Designing a nanobody against a glucitol/sorbitol PTS IIA component

The target is the putative glucitol/sorbitol-specific IIA component of a PTS system from Enterobacteriaceae: MMTYRARIVAVGVFVADGLTDKMLITFDSNGPTDCLDYSLSLETLLREESLFILPGDTLLLAGFSYLITAVGKGAQQALFELGHLTMKFDGGLNAFHPGVVHLSGPLPALASLHGELVIAEGRP

The starting binder is a nanobody of 116 residues: QLQLVESGGGLVQAGGSMRLSCAASGTLSAAMMGWHRQAPGKQRELVAKIFSLFIRYDDSVKGRFTISRDNTKNTVYLQMNSLKVEDTAVYYCAAYASTVSGEEYWGQGTQVTVSS

Backbone model:
């Protein structure tokens, strides 16, 4: 069951800089330029308010299925309210930073950052 | 709604230090927070901002000022070291916390005066 679904409508000019640190950031496409320059711009298609994003869930992005290994405090709230999620592709088990989700899987290539971002219940 | 309250301003001698705080309260998530300043007769200018794990400083304060965010209190700080008379300004906290209007939220400002 899907918890969140959005279309990627643009890739900010500084997203490549974030990837060198194994990081991707998202933001709603109506957000300010200062946020969007660092972010995948999202058009939200679905948010399921009765579900929770939890470690063990699946994140689909760039043709990969990622295991969510940790969820930072407030990450779901920021994602649902602002389209704002910070992804770390480091398989980390401890989310010390609010708003950060840790993912197990390969770092996506810049050229693959199109299509949709989906979060679904359960393992990939 | 998001309300921003600055504290920590005042008078300090050149070469001294001062720490500003900005507490955010309300029902919205604050995605980006930062500090701007306005000297008399000048336009408001960016000092420092923090967005997720990215931090950006104006060149005039790099190495002297440090922005940080308290993960538990929804509070942003500006540690100002090696203060110069040119740093004299009203310092404003700002945050972006809504996609509906694209609206930035601003504090009332706190005066920092650096005497020689």
């Amino acid at each position: 069951m899907m918890t969140y679904r959005a279309r990627i409508v643009a890739v900010g000019v500084f997203v490549a800089d974030g990837l060198t640190d194994k990081m991707l950031i998202t933001f709603d496409s109506n957000g300010p330029t200062d946020c969007l320059d660092y972010s995948l711009s999202l058009e939200t298609l679905l948010r399921e308010e009765s579900l929770f994003i939890l470690p063990g869930d699946t994140l689909l992005l760039a043709g990969f299925s990622y295991l969510i290994t940790a969820v930072g405090k407030g990450a779901q709230q920021a994602l649902f309210e602002l389209g704002h999620l910070t992804m770390k592709f480091d398989g980390g088990l401890n989310a010390f930073h609010p708003g950060v989700v840790h993912l197990s899987g390969p770092l996506p290539a810049l050229a693959s950052l199109h299509g949709e971002l989906v979060i679904a219940e359960g393992r990939p | 709604q998001l309300q921003l309250v600055e504290s920590g301003g005042g008078l300090v001698q050149a070469g001294g230090s001062m720490r500003l705080s900005c507490a955010a309260s309300g029902t919205l998530s604050a995605a980006m927070m930062g500090w701007h300043r306005q000297a008399p007769g000048k336009q408001r200018e960016l000092v420092a901002k923090i967005f997720s794990l990215f931090i950006r400083y104006d060149d005039s304060v790099k190495g002297r000022f440090t922005i940080s965010r308290d993960n538990t209190k929804n509070t942003v700080y500006l540690q100002m070291n090696s203060l110069k008379v040119e740093d004299t300004a009203v310092y404003y906290c700002a945050a972006y916390a809504s996609t509906v209007s694209g609206e930035e939220y601003w504090g009332q400002g706190t005066q920092v005066t650096v005497s020689s």

The site combines target strand residues, including Met23, Ile25, Phe27 and Thr86, with helical Asp34, Cys35 and Tyr38 and loop residues such as Pro32, His84 and His97. Most starting contacts come from the binder's CDR2 loop, with others from CDR1 and CDR3. Every structure and outcome here is a computed prediction that no experiment has verified. Each mutant is made from, and compared with, the current lead, which at first is the starting binder.

Problem. Binder Phe51, in CDR2, rests against target Ile25, Phe27, Cys35, Tyr38 and His84. Would you expect Phe51Gln to destabilise the complex?

Solution. Yes, the complex is predicted to be greatly destabilised. The mutant cannot be placed reliably on the target, so its contacts are unknown. A polar amide is probably a poor substitute for an aromatic ring among these mostly hydrophobic neighbours.

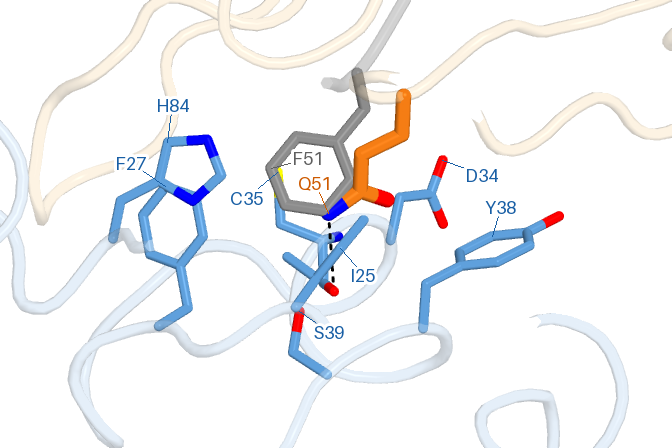
Phe51Gln near target Ile25, Phe27, Cys35, Tyr38 and His84, with the old side chain gray, the new one orange and target residues blue. Dashes in these pictures mark polar contacts in a single prediction; the text counts only contacts that most of the models share.

Problem. Next door, binder Ser52 forms a hydrogen bond with target Thr86. Up, down, or flat: binding after Ser52Thr?

Solution. Down, and steeply, in the prediction. No dependable bound arrangement emerges. Threonine keeps the hydroxyl but adds a methyl group close to the backbone, which suggests that this position has little room to spare.

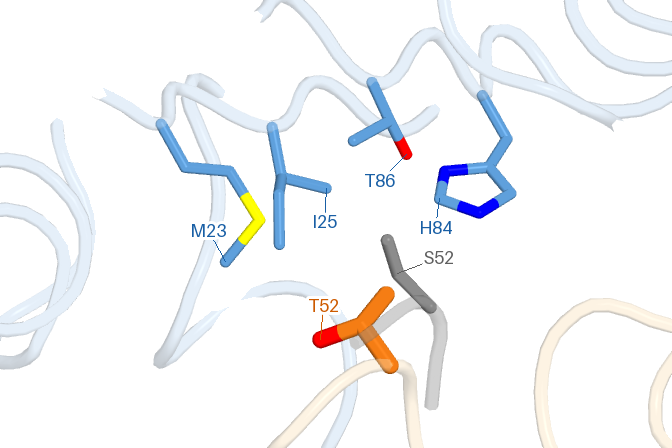
Ser52Thr with target Met23, Ile25, His84 and Thr86.

Problem. Binder Thr99, in CDR3, grazes target Phe27 and Leu82. Evaluate the effect of Thr99Asn on affinity for the target.

Solution. Predicted affinity decreases. Asparagine lightly brushes target Asn30, Gly31 and Leu82, and no longer Phe27. Losing threonine's methyl group beside hydrophobic residues may matter, though such faint contacts support no firm explanation.

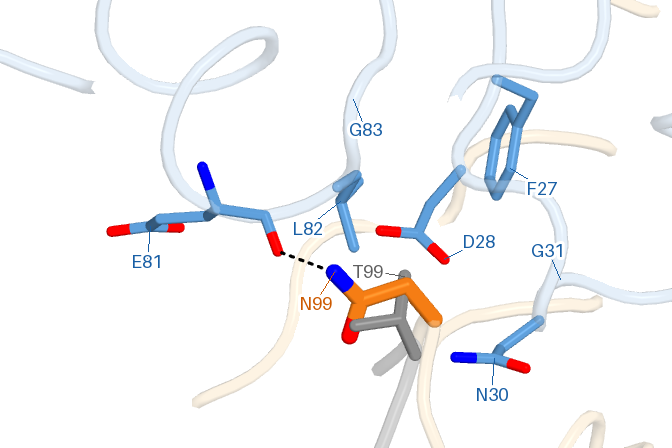
Thr99Asn with target residues including Phe27, Asn30, Gly31 and Leu82.

Problem. Binder Arg56, in CDR2, is hydrogen-bonded to target Tyr38. Would Arg56Ser compromise the binder's hold?

Solution. Unlikely; the modelled hold stays about the same. Serine makes no lasting contact, but elsewhere the backbone of binder Thr27 gains a hydrogen bond to target Gln77, while binder Ser29 leans on target Ala78 and hydrogen-bonds to its backbone. These gains may offset the loss. The current lead keeps Arg56.

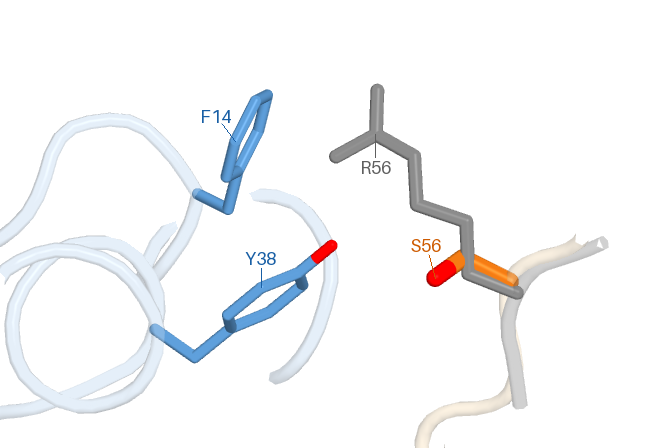
Arg56Ser with target Phe14 and Tyr38.

Problem. Binder Ser98, in CDR3, only just reaches target Leu82. So if we introduce Ser98Thr, does binding go down?

Solution. No, predicted binding holds steady, and the mutation is not kept. Threonine meets Leu82 just as faintly, so its extra methyl seems to matter little. Nearby, binder Ala97 gains contact with target Phe27 while binder Tyr96 loses contact with target Pro32.

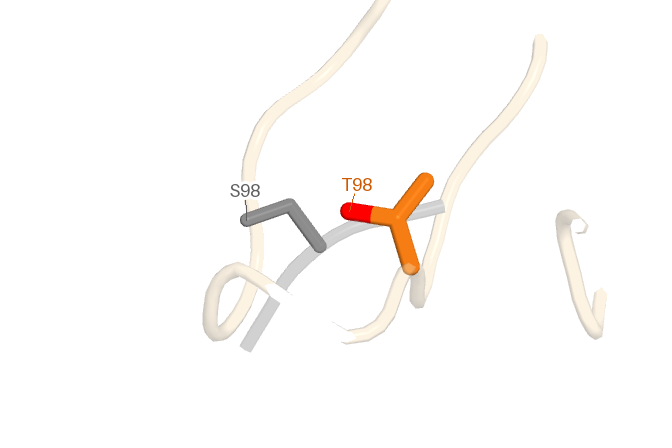
Ser98Thr, with the earlier binder laid onto the new pose and no target residue close enough to draw.

Problem. In the current lead, Tyr96 of CDR3 lies against target Pro32. Would you expect Tyr96Arg to destabilise the complex?

Solution. No, the complex is predicted to be stabilised. Arginine preserves the Pro32 contact, settles against target Asp34 and forms a salt bridge with it. Its long aliphatic stem probably stands in for the ring while its positive tip complements the acid. This mutant becomes the current lead.

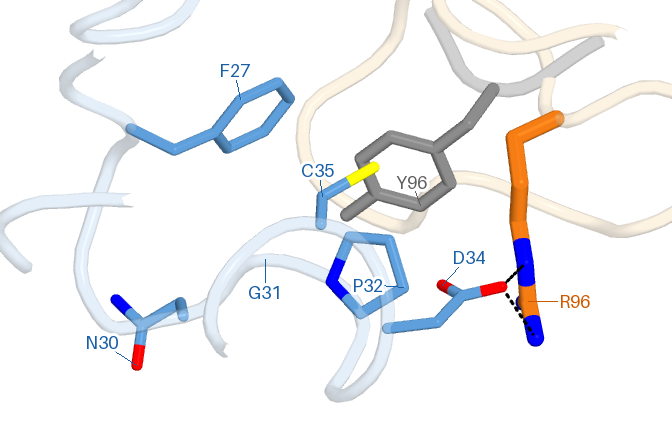
Tyr96Arg with target residues including Phe27, Pro32, Asp34 and Cys35.

Problem. With Arg96 in place, binder Ser98 still skims target Leu82. Up, down, or flat: binding after Ser98Asp?

Solution. Down, according to the prediction. Aspartate makes fuller contact with Leu82, but a carboxylate pressed against a hydrocarbon gives up water without gaining a partner. That cost could explain why neutral threonine is tolerated here and aspartate is not.

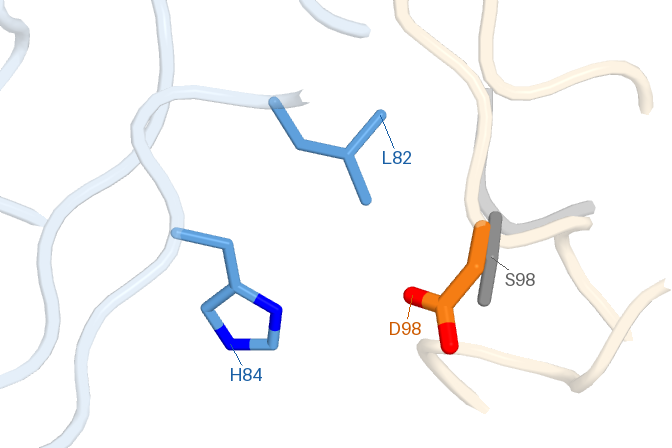
Ser98Asp with target Leu82 and His84.

Problem. Binder Leu53, in CDR2, nestles among target Met23, Thr86, His97 and Val100. Evaluate the effect of Leu53Phe on affinity.

Solution. Computed affinity decreases. Phenylalanine reaches the same target residues, but the adjacent binder Phe54 loses its contacts with target Asp17 and Met23. The larger ring seems to fit at its neighbour's expense.

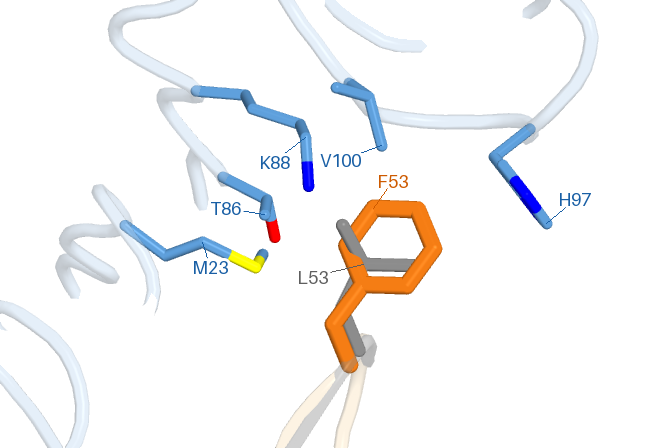
Leu53Phe with target Met23, Thr86, Lys88, His97 and Val100.

Problem. Binder Ser52 sits against target Thr86 and retains its hydrogen bond to it. Would Ser52Asp compromise the binder's hold?

Solution. Yes, the hold is predicted to suffer severely. Aspartate hydrogen-bonds to target His84 and Thr86 and presses on Thr86 and His97, while binder Leu53 loses its own contact with Thr86. Crowding would account for both this result and the threonine result, and partly burying a charge may add to the cost. An extra hydrogen bond does not guarantee a better design.

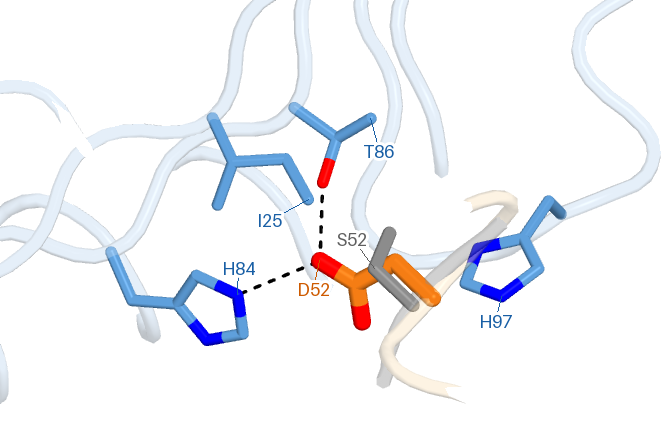
Ser52Asp with target Ile25, His84, Thr86 and His97.

Problem. Binder Lys49, in CDR2, pairs with target Asp34 in the starting design but lies along target Tyr38 in the current lead. So if we introduce Lys49Tyr, does binding go down?

Solution. Yes, predicted binding drops sharply. Tyrosine finds no stable partner on the target, although binder Leu53 gains contact with target Lys88. A rigid ring may be unable to follow lysine's path to Tyr38, and the mutation also removes a positive charge near Asp34.

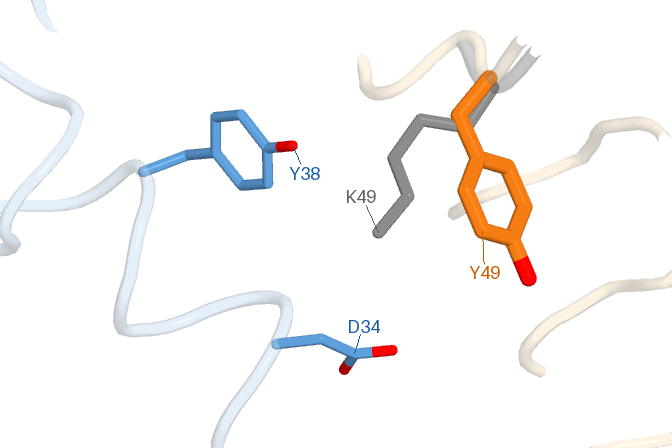
Lys49Tyr with target Asp34 and Tyr38.

Problem. Binder Phe51 still contacts target Ile25, Phe27, Cys35, Tyr38 and His84. Would you expect Phe51Gln to destabilise the complex now that the binder carries Arg96?

Solution. Yes, a large destabilisation is again predicted, and again the binder has no trustworthy placement. The salt bridge from Arg96 apparently cannot make up for losing this hydrophobic packing.

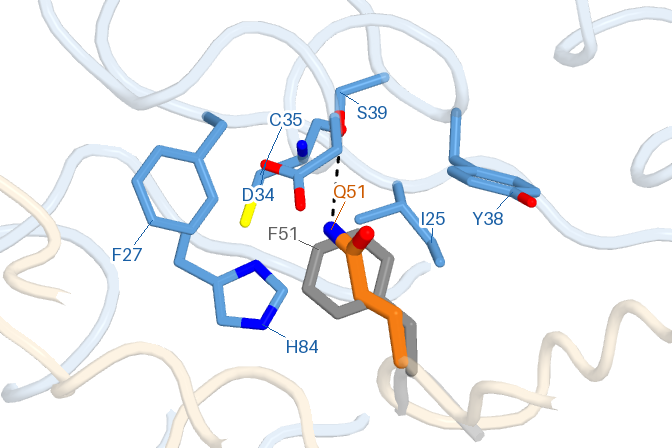
Phe51Gln in the Arg96 binder, with target residues including Ile25, Phe27, Cys35, Tyr38 and His84.

Problem. Binder Gly102, in CDR3, makes only glancing contact with target Pro32. Up, down, or flat: binding after Gly102Ile?

Solution. Far down, as modelled. Isoleucine lies against target Phe27, Pro32 and Leu82. Binder Leu53 also gains target Lys88, while binder Met32 loses target Tyr38. These contacts do not explain so large a fall. Perhaps the loop needs a backbone shape that glycine adopts easily and branched isoleucine resists.

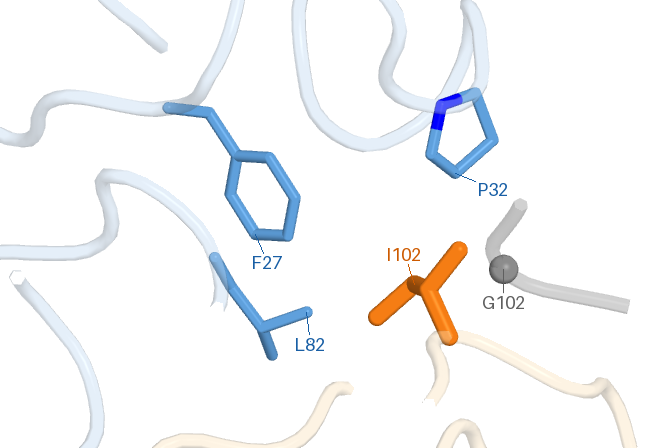
Gly102Ile with target Phe27, Pro32 and Leu82.

Problem. Binder Ser101, in the same loop, also grazes target Pro32. Evaluate the effect of Ser101Tyr on affinity.

Solution. Affinity is predicted to decrease. For all its size, tyrosine still only brushes Pro32, so the ring adds bulk without new packing. The contacts offer no clear cause for the decline.

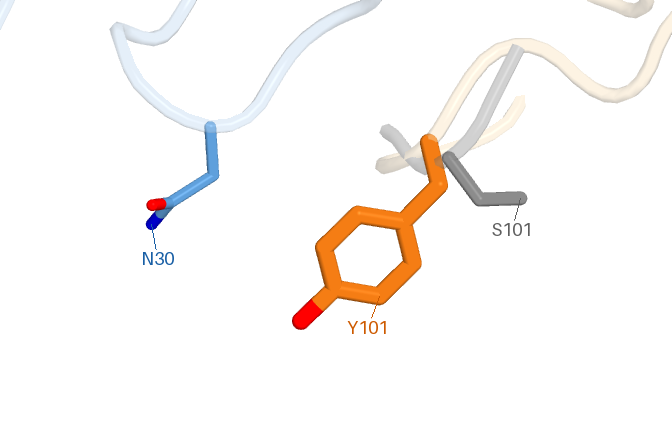
Ser101Tyr with target Asn30.

Problem. Consider binder Phe51 again, surrounded by target Ile25, Phe27, Cys35, Tyr38 and His84. Would Phe51Met compromise the binder's hold?

Solution. Yes, the predicted hold weakens, though less than with glutamine. Methionine keeps all those partners except His84. Binder Arg96 gains contact with target Cys35, and binder Leu53 loses target Thr86. Together, the variants suggest that hydrophobic character does much of the work here, while a flat ring fills the space better than a flexible chain.

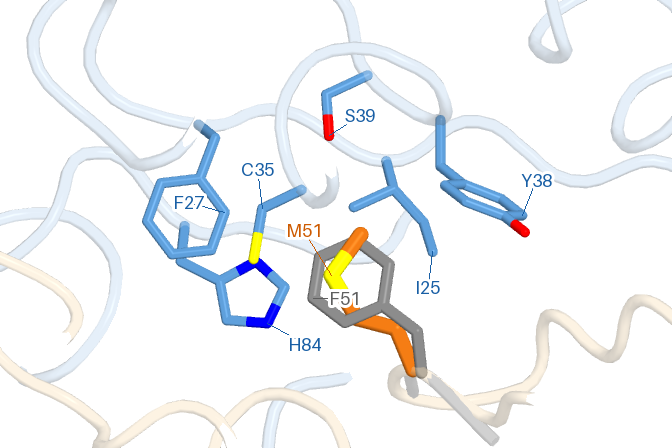
Phe51Met with target Ile25, Phe27, Cys35, Tyr38, Ser39 and His84.

Problem. Binder Leu53 contacts target Met23, Thr86, His97 and Val100. So if we introduce Leu53Gly, does binding go down?

Solution. Yes, computed binding falls a long way. Only a faint touch on Met23 survives. Removing the side chain probably leaves this patch unfilled and may loosen CDR2. Since phenylalanine also does worse than leucine, a medium-sized hydrophobic residue seems the best fit.

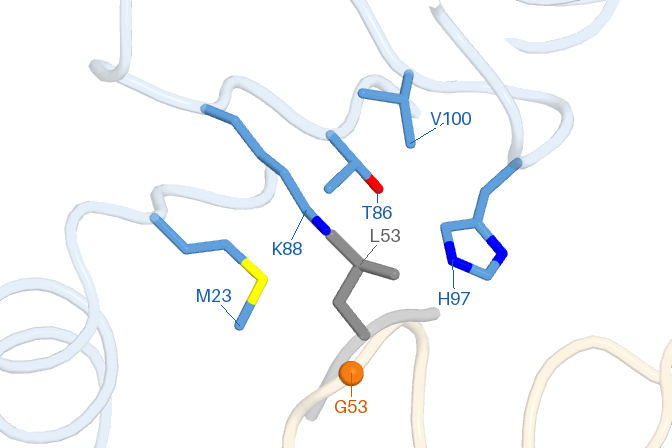
Leu53Gly with target Met23, Thr86, Lys88, His97 and Val100.

Problem. Binder Met32, in CDR1, stretches across target Asp34, Cys35 and Tyr38. Would you expect Met32Ile to destabilise the complex?

Solution. No, predicted stability stays about the same. Isoleucine retains Asp34 and Cys35 but not Tyr38, and binder Arg96 loses its close packing against Asp34. A shorter hydrophobic side chain appears adequate here, but with no clear gain the current lead keeps methionine.

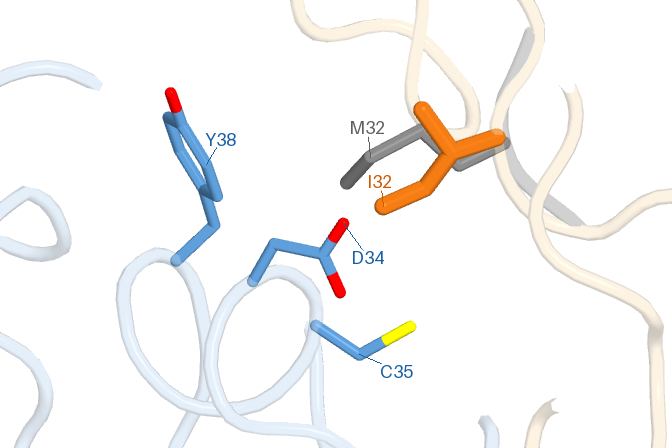
Met32Ile with target Asp34, Cys35 and Tyr38.

Problem. Binder Arg96 touches target Pro32 and Asp34 and forms a salt bridge with the latter. Up, down, or flat: binding after Arg96Glu?

Solution. Down, in the prediction. Glutamate touches both residues, but now puts a negative charge close to Asp34. With the partners unchanged and the charge reversed, the result supports the inference that arginine's advantage is electrostatic.

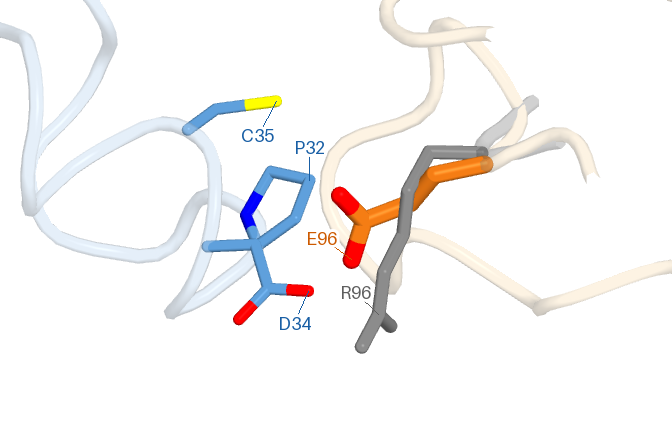
Arg96Glu with target Pro32, Asp34 and Cys35.

Problem. Binder Ala31, in CDR1, touches target Phe27 in the starting design but has no consistent contact in the current lead. Evaluate the effect of Ala31Ile on affinity.

Solution. Predicted affinity increases. Isoleucine rests on Phe27, probably because the larger hydrophobic side chain spans a gap that alanine leaves open. Binder Leu53 gains target Lys88, while binder Met32 loses target Tyr38 and binder Phe51 loses target Phe27, so the surrounding packing shifts too. This mutant, which retains Arg96, becomes the current lead.

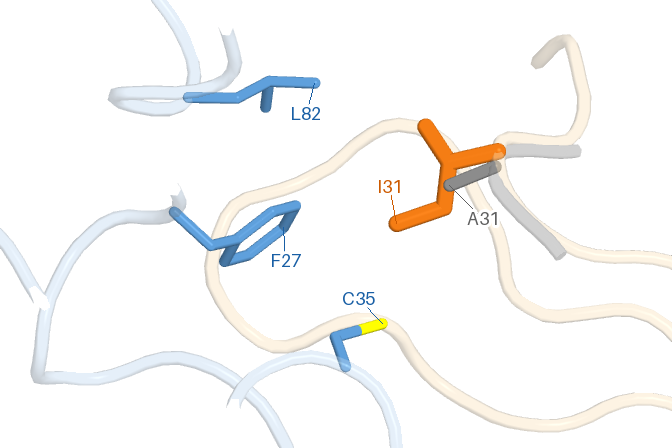
Ala31Ile with target Phe27, Cys35 and Leu82.

Problem. Binder Ser101 remains in marginal contact with target Pro32. So if we introduce Ser101Asp, does binding go down?

Solution. No, predicted binding holds steady, and serine is retained. Aspartate scarcely meets Pro32 either. It may be small enough to avoid whatever tyrosine disturbs, and exposed enough to keep its charge in water.

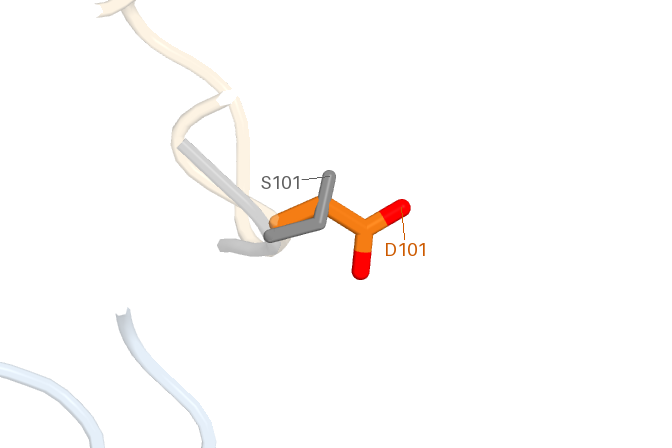
Ser101Asp, with no target residue close enough to draw.

The best design overall is Ala31Ile/Tyr96Arg, which is predicted to be far better than the starting binder and has a confidently modelled interface.

Its sequence is: QLQLVESGGGLVQAGGSMRLSCAASGTLSAIMMGWHRQAPGKQRELVAKIFSLFIRYDDSVKGRFTISRDNTKNTVYLQMNSLKVEDTAVYYCAARASTVSGEEYWGQGTQVTVSS

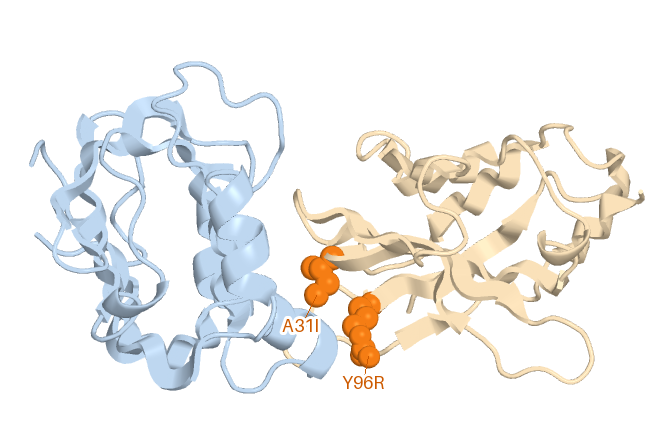
The whole final complex, with the target pale blue, the binder pale orange and the side chains of Ala31Ile/Tyr96Arg as orange spheres.

What, then, does this target want from a binder? The predictions favor a closely fitted, largely hydrophobic CDR2. Binder position 51 does best with an aromatic ring against target Ile25, Cys35, Tyr38 and His84, position 52 with a small serine hydrogen-bonded to target Thr86, and position 53 with leucine against the patch around target Met23 and Val100. Lysine is strongly preferred to tyrosine at binder position 49. Binder Phe54 also covers target Met23, Ile25 and Tyr38, although no mutant tests it directly.

Around this core, the predictions favor a hydrophobic side chain at binder position 31 large enough to reach target Phe27, and a long, positive one at binder position 96 to pair with target Asp34. The binder tolerates Met32Ile, Arg56Ser, Ser98Thr and Ser101Asp without clear benefit. The binder changes to avoid are a polar residue at 51, extra bulk at 52, a ring or a missing side chain at 53, an acid at 96 or 98, asparagine at 99, and large side chains at 101 or 102, even when they add contacts.